Changing a nanobody against a Lichtheimia Nudix hydrolase domain-containing protein

This site on a Nudix hydrolase domain-containing protein from Lichtheimia posed a problem of mixed chemistry. Loops rich in charged and polar residues lay beside nonpolar strand residues and short helices, so a binder had to cover greasy surface while compensating polar groups for the water they lost.

Target sequence: MLTASNPRPTGFPMAESNPPMAEKPKKKKPIRQAVGVVVGDPATGRILMLTSRKRQGALVLPRGERAEGEEADAAALRVLQEEGSIQATGVLNRLGTYIEANKRGKTIAHHWMYEIPYTRTTIITKRPPLPTSSAASQGEDEENNERTRVWVTFEQALQATMDRPMSRLALTNSSFAKHRQ

Starting nanobody: QVQLVESGGGSVQAGGSLRLSCAASGRTSGINLMAWFRQAPGKERENVAVINSIVDYRYYAESVKGRFTISRDNAKNTVYLQMNSLKPEDTAVYYCAALIPEPDRPYDSDDDYYWGQGTQVTVSS

Predicted starting complex, target first:
Amino acid sequence: MLTASNPRPTGFPMAESNPPMAEKPKKKKPIRQAVGVVVGDPATGRILMLTSRKRQGALVLPRGERAEGEEADAAALRVLQEEGSIQATGVLNRLGTYIEANKRGKTIAHHWMYEIPYTRTTIITKRPPLPTSSAASQGEDEENNERTRVWVTFEQALQATMDRPMSRLALTNSSFAKHRQ
Amino acid sequence: QVQLVESGGGSVQAGGSLRLSCAASGRTSGINLMAWFRQAPGKERENVAVINSIVDYRYYAESVKGRFTISRDNAKNTVYLQMNSLKPEDTAVYYCAALIPEPDRPYDSDDDYYWGQGTQVTVSS
């Protein structure tokens, strides 16, 4: 007998070819409340990016979830500290909000975007970074699973965030947008 | 659509070297990353090395740091993996991958990669 071990289906699942319609009413998930930050160095014009945890080698703006009851600007500072290991004394500009919708047009998240100038920050390290050969646009690695910081040009930041409209909104509204040249 | 063609696989003795190539063709202007993955028999596919197409940033899996080097030739849309000091544990099918992000995507996922068909690397004792 040369039959493969693929058992035949004995039942018929509901048709998955109809994904835009839920056949029963479902309560919607809570709309996620998120923050993102543009951290720019006025001396160089470069923007802080972090390495992505999900896509090794990709770059993202510092971002995270806003806790229940947390003010959006406080969340931005906390997220920068948690994700970027950078403590800041306050935000400079609110760069706007973005309403994220899924492919069906339903709102799934609100994003609150802030600008923080690097001159109002302190890098928080628990131990010295390991020596590396990287310098200008390379970030610094830390043992405790912190993301690597990478400083990029404004145009590089726009390219790296092509799939992130909330990040592109923040960049274009920031002090580093090309319009201000 | 992007097409990826790997080459350079083969058999080599432990301690030897191989250089893999991955030529990208089609709509390559949106590529943010080029990567090498590998899958050994009975194991999950793992990321080996990544080269960012936007900035000079490279990632290496811990198991290959110091032995493997990823590089690219921008004029040819080709990415290379130089594999030195090869070990039998490096035996796997090696896959080239390219990340092309789509605007307004709500979540990054591995489904955003375009994949080559793979090239076999065999390292004998």

Numbering ran sequentially along each chain, not by an antibody scheme. All structures were predicted, and the effect of each change was inferred from the computed interface rather than measured.

In the starting model, the nanobody's CDR2 reached from target Q56 and G57 to the helix carrying Q156. L33 of CDR1 rested on target G57 and A58, while CDR3 met target K54, R55 and D163. Each step was made on the best design so far, called the parent sequence, and compared with it.

Step 1, P103M+D112E, was predicted to be tolerated, with no clear gain. Methionine lay against target M162, which proline had only grazed. The longer glutamate kept the negative charge but lost the salt bridge to target R55, and the nanobody shifted. The two effects may have offset each other. The parent sequence was retained.

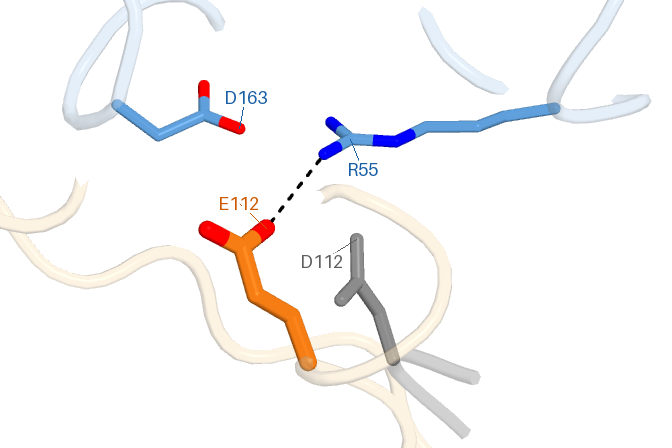
D112E beside target R55 and D163, with the old side chain gray, the new one orange and target residues blue. Each close-up shows one of several predicted models, with close polar atoms joined by dashes; the text counts only contacts that most of the models share.

Step 2, Y57W, was predicted to impair binding severely. Tyrosine had rested on target T51 and G57, and tryptophan added T148 and V150 as the pose moved. The extra contact brought no benefit, perhaps because the larger ring could fit only by displacing the nanobody.

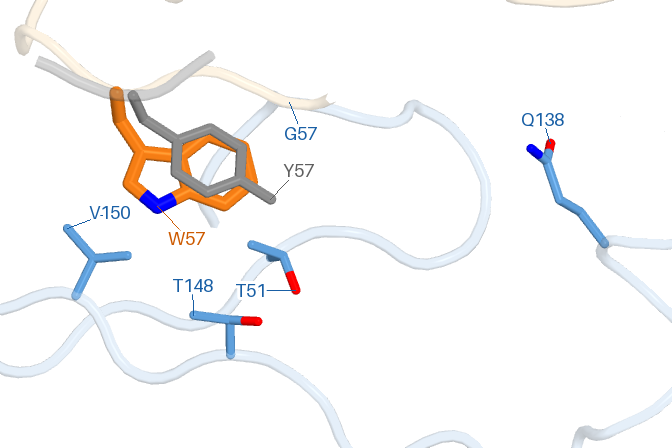
Y57W among target T51, G57, Q138, T148 and V150.

In step 3, L33F+I54V was predicted to be very damaging. Originally, L33 had touched target G57 and A58, and I54 had covered target Q156, Q159 and A160. The variant could not be placed reliably, so its contacts offered no explanation and neither change could be blamed alone.

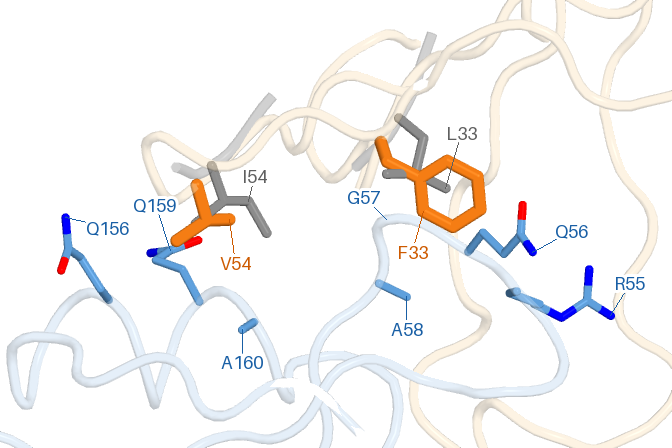
L33F and I54V with target R55 to A58, Q156, Q159 and A160.

Step 4, Y59Q+D108Q, was predicted to diminish binding. Glutamine at 59 still lay against target Q56, and position 108 remained marginal to target R55. Binder Y107 gained contact with target D163, while binder V50 lost target Q56. Removing a broad aromatic face or a negative charge could each have been costly.

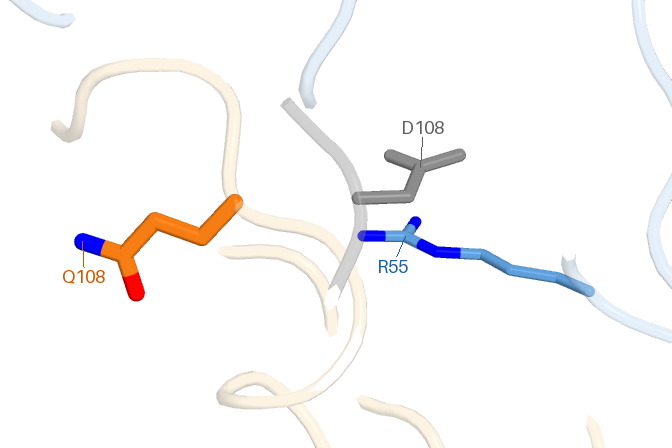
D108Q near target R55, with the old binder laid onto the new pose.

I54L, in step 5, was predicted to be harmful. Leucine preserved the backbone hydrogen bond to target Q156 and touched the same helix residues, although the pose shifted. The contacts did not explain the loss, but isoleucine's branch close to the backbone may have fitted this surface better.

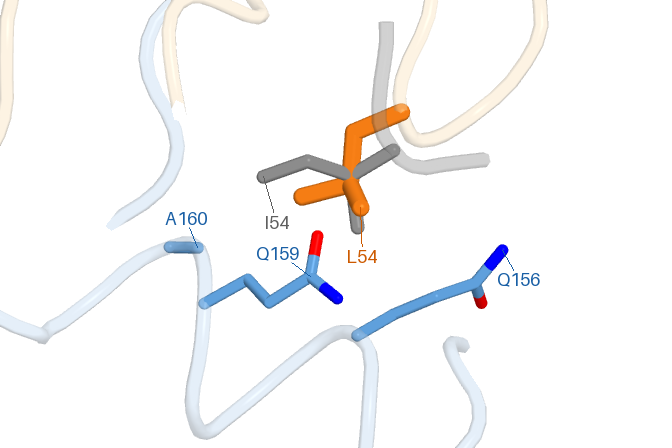
I54L against target Q156, Q159 and A160.

Step 6, Y107S, was predicted to improve binding. Tyrosine had leaned on target K54. In the shifted pose, the serine backbone formed hydrogen bonds to target R55 and D163, and its hydroxyl also bonded to D163. Binder D108 gained a salt bridge to target R164, while binder L33 and D104 reached target R55 and P165, respectively. Removing the ring probably let CDR3 settle against both target loops. This variant became the parent sequence.

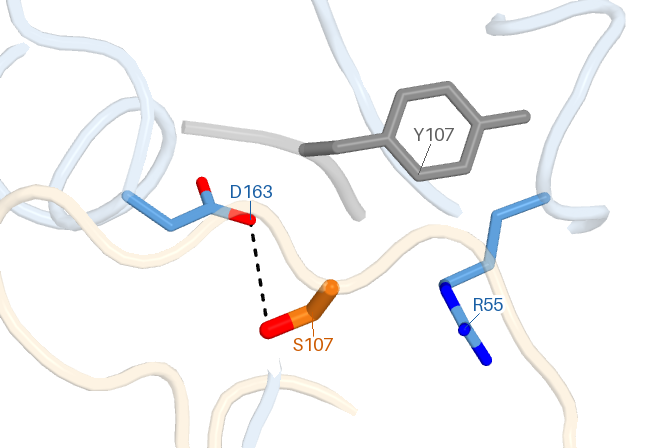
Y107S with target R55 and D163, the old binder overlaid on the new pose.

In step 7, D104G was predicted to be harmless but no improvement, and it was not kept. The pose moved and contact with target P165 disappeared, yet the hydrogen bond to target M162 survived. That bond joined two backbones and needed no side chain, which may explain the tolerance.

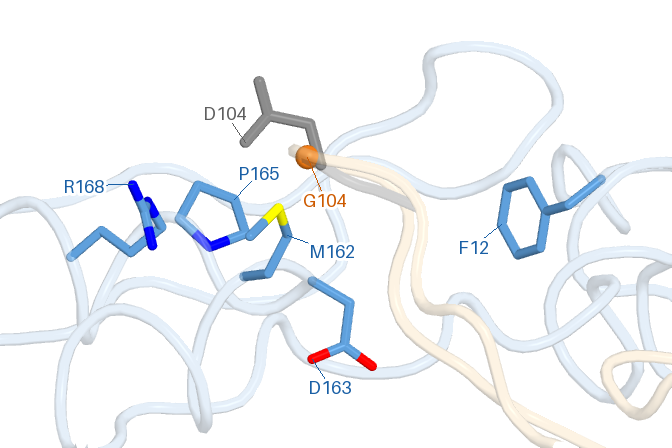
D104G near target F12, M162, D163, P165 and R168.

Step 8, L33Y, was predicted to diminish binding sharply. Tyrosine still touched target G57 and A58 but gave up leucine's contact with R55. As the nanobody moved, its V55 met target Q156 and its D104 left target P165. A rigid ring was probably too bulky for this close approach to the loop.

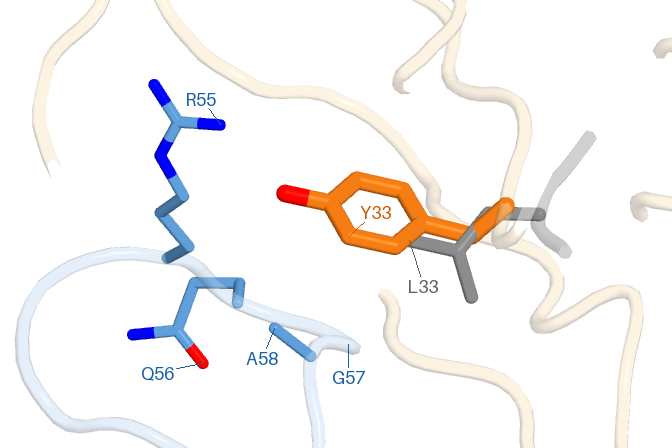
L33Y beside target R55, Q56, G57 and A58.

N32S+S53L, in step 9, was predicted to be advantageous. Asparagine had hydrogen bonded to the backbone and side chain of target Q159, whereas serine made no lasting contact. Position 53 had none before or after. Binder V55 gained target Q156, and binder L33 lost target G57. These contacts did not account for the gain, though an effect on loop shape was possible. Both changes entered the parent sequence.

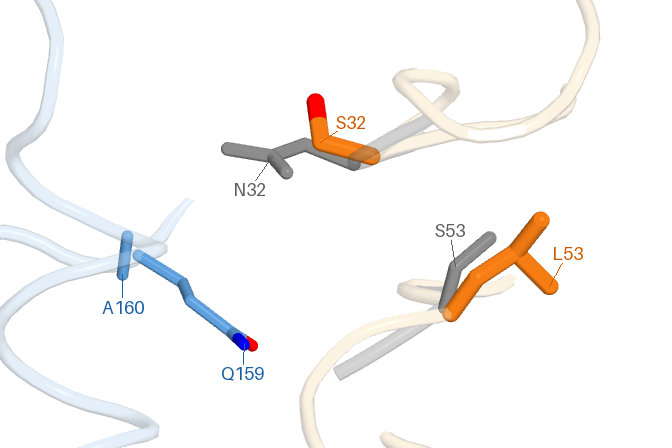
N32S and S53L near target Q159 and A160.

Step 10, D104I+D112Y, was predicted to be very harmful. In the parent sequence, D104 had bonded to the backbone of target M162, touched P165 and paired with R168, while D112 had paired with target R55. Isoleucine held none of these contacts, and tyrosine only brushed target Q56. The backbone bonds of binder S107 and the salt bridge of D108 also vanished. Losing two acids probably suited this arginine-rich surface poorly, although their separate effects were unresolved.

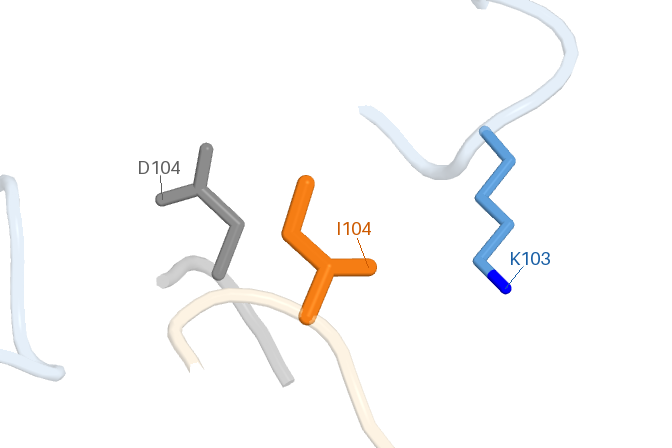
D104I and target K103, with the old binder laid onto the new pose.

In step 11, N52T+S107R was predicted to impair binding greatly. N52 had hydrogen bonded to the backbone of target G57, and S107 had linked target R55 and D163. No dependable pose emerged. Threonine's shorter reach and arginine's bulk and charge were both plausible causes, but neither was isolated.

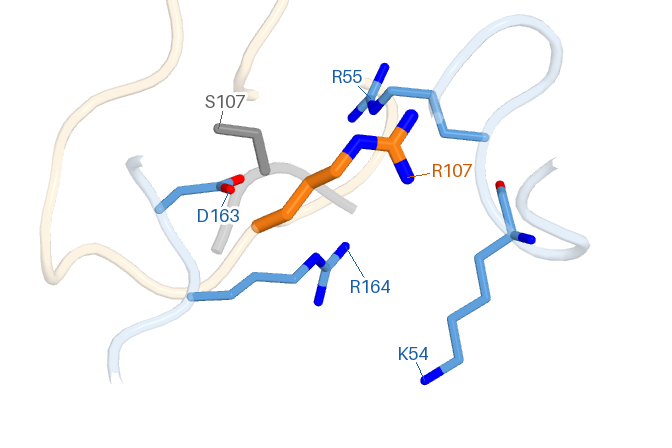
S107R laid onto the earlier design's pose, beside target K54, R55, D163 and R164.

Step 12, S107W, was predicted to be damaging. Tryptophan spread over target R55, A58, V60, D163 and R164 and hydrogen bonded to D163, but serine's backbone bonds were gone. The shifted nanobody also lost the links from its D104, D108 and Y113 to target P165, R164 and R55, respectively. The ring's own contacts apparently could not repay the disruption of its neighbours.

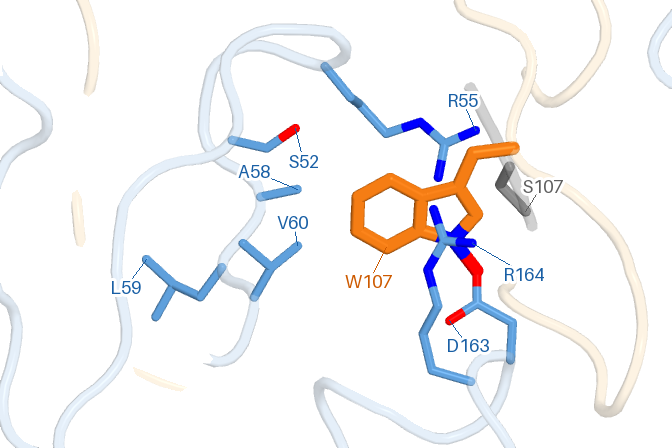
S107W among target R55, A58, V60, D163 and R164, with the old binder overlaid on the new pose.

P106D+Y113W, in step 13, was predicted to diminish binding. Proline had lightly touched target D163 and R164, whereas aspartate lay near the like charge of target E100 in an altered pose. Tryptophan lost tyrosine's hydrogen bond and packing with target R55, and binder S107 lost its backbone bonds. Repulsion, a looser loop or the missing hydroxyl could each have contributed.

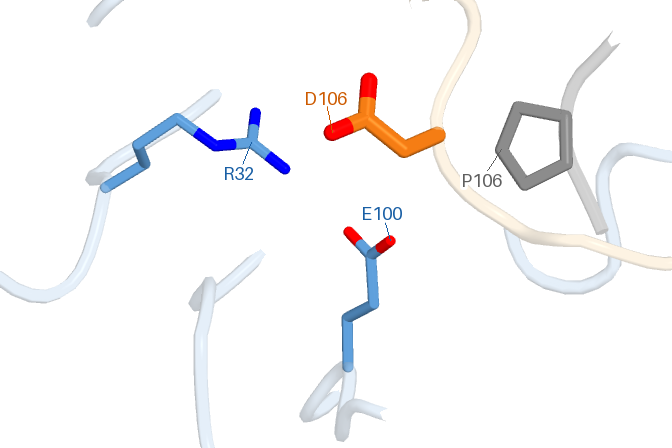
P106D near target R32 and E100, with the old binder laid onto the new pose.

Step 14, L33F alone, was predicted to impair binding. Leucine had contacted target R55 and A58, while phenylalanine contacted G57 and A58. As with tyrosine, the ring did not keep the R55 contact, suggesting that a smaller aliphatic side chain fitted this loop better.

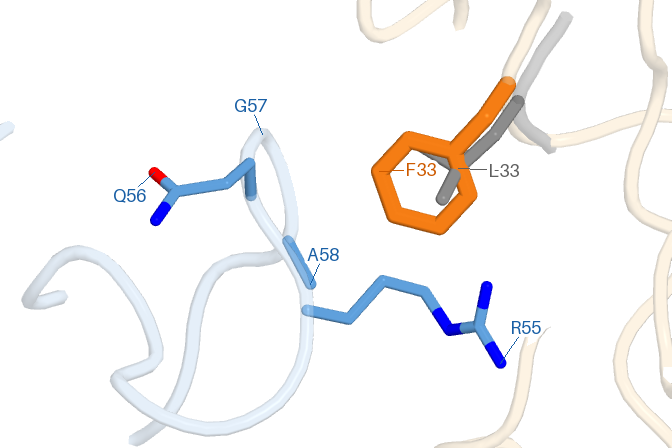
L33F beside target R55, Q56, G57 and A58.

In step 15, E102Y+S107W was predicted to be harmful. Position 102 stayed at the fringe of target D163. Tryptophan at 107 lost the backbone bonds and only skimmed target M1 and R8 in a different pose. The same links from binder D104, D108 and Y113 disappeared as in step 12, so S107W may have been enough to cause the decline.

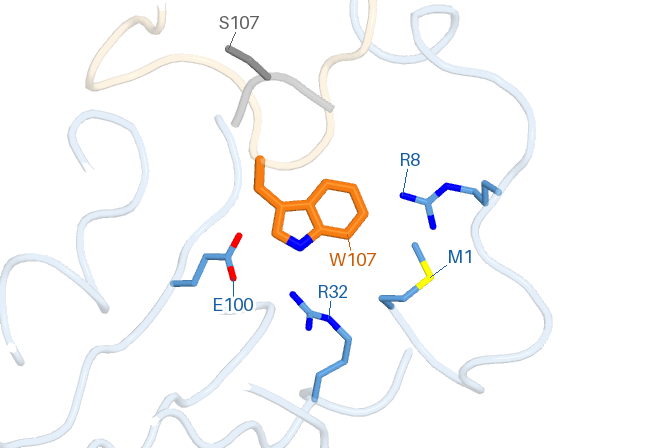
S107W with target M1, R8, R32 and E100, the old binder overlaid on the new pose.

Step 16, D112Q, was predicted to diminish binding. Neutral glutamine could not retain the salt bridge to target R55. The pose moved, binder S109 and Y113 lost their hydrogen bonds to that arginine, and binder D104 left target P165. Glutamate had been tolerated in step 1 even without the bridge, so negative charge itself may have mattered, although that comparison involved a second change and an earlier parent sequence.

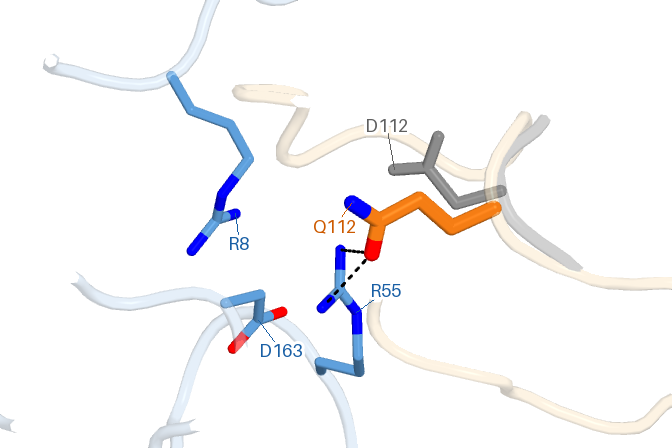
D112Q near target R8, R55 and D163, with the old binder laid onto the new pose.

R105K, in step 17, was predicted to be tolerated without benefit, and it was not kept. Both basic side chains only grazed target D163, consistent with a peripheral position.

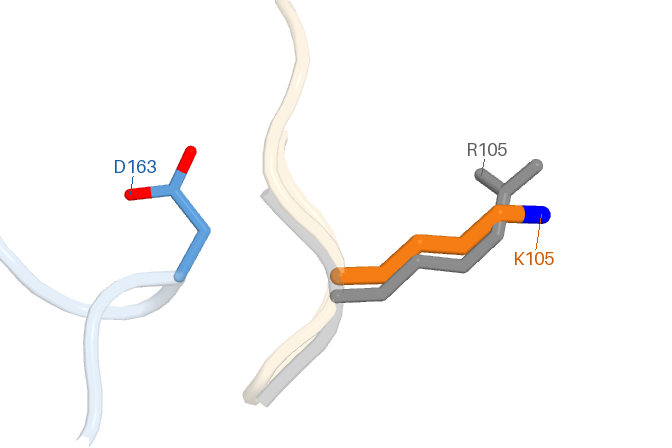
R105K beside target D163.

The best design overall carried N32S+S53L+Y107S. It was predicted to bind far better than the starting nanobody, with a confidently modelled interface.

Final nanobody: QVQLVESGGGSVQAGGSLRLSCAASGRTSGISLMAWFRQAPGKERENVAVINLIVDYRYYAESVKGRFTISRDNAKNTVYLQMNSLKPEDTAVYYCAALIPEPDRPSDSDDDYYWGQGTQVTVSS

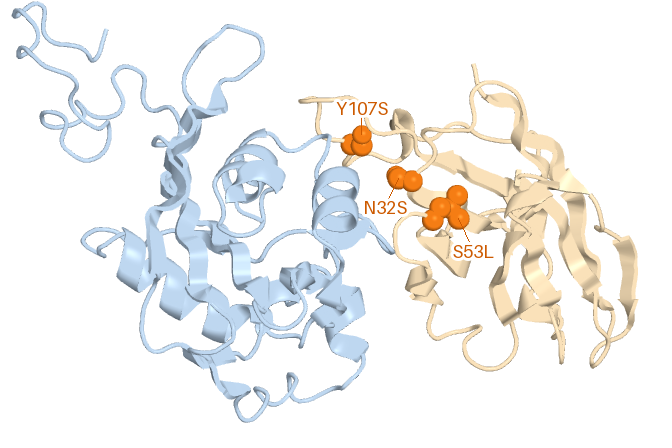
The final complex, with the target pale blue, the binder pale orange and side chains that differ from the start as orange spheres.

The predictions favored a binder that surrounded target R55, using nonpolar packing from L33 and L99, backbone hydrogen bonds from S107 and S109, an acid at 112 and tyrosine at 113. A small residue at binder position 107 appeared to let the backbone also reach target D163 and let binder D108 pair with target R164. Binder position 104 bonded to target M162 through its backbone and tolerated glycine, while 105 accepted either basic residue.

In CDR2, the favored design placed N52 against the backbone of target G57, isoleucine at 54 on the Q156 helix, V55 on target L59 and V152, and tyrosines at 57 and 59 on target T51 and Q56. S32 and L53 were favored as a pair, without steady contacts of their own. The predictions argued against aromatic rings at 33, bulk at 107, tryptophan at 57, leucine at 54 and loss of the charge at 112. Larger side chains that touched more of the target were disfavored when they also moved the nanobody out of this arrangement.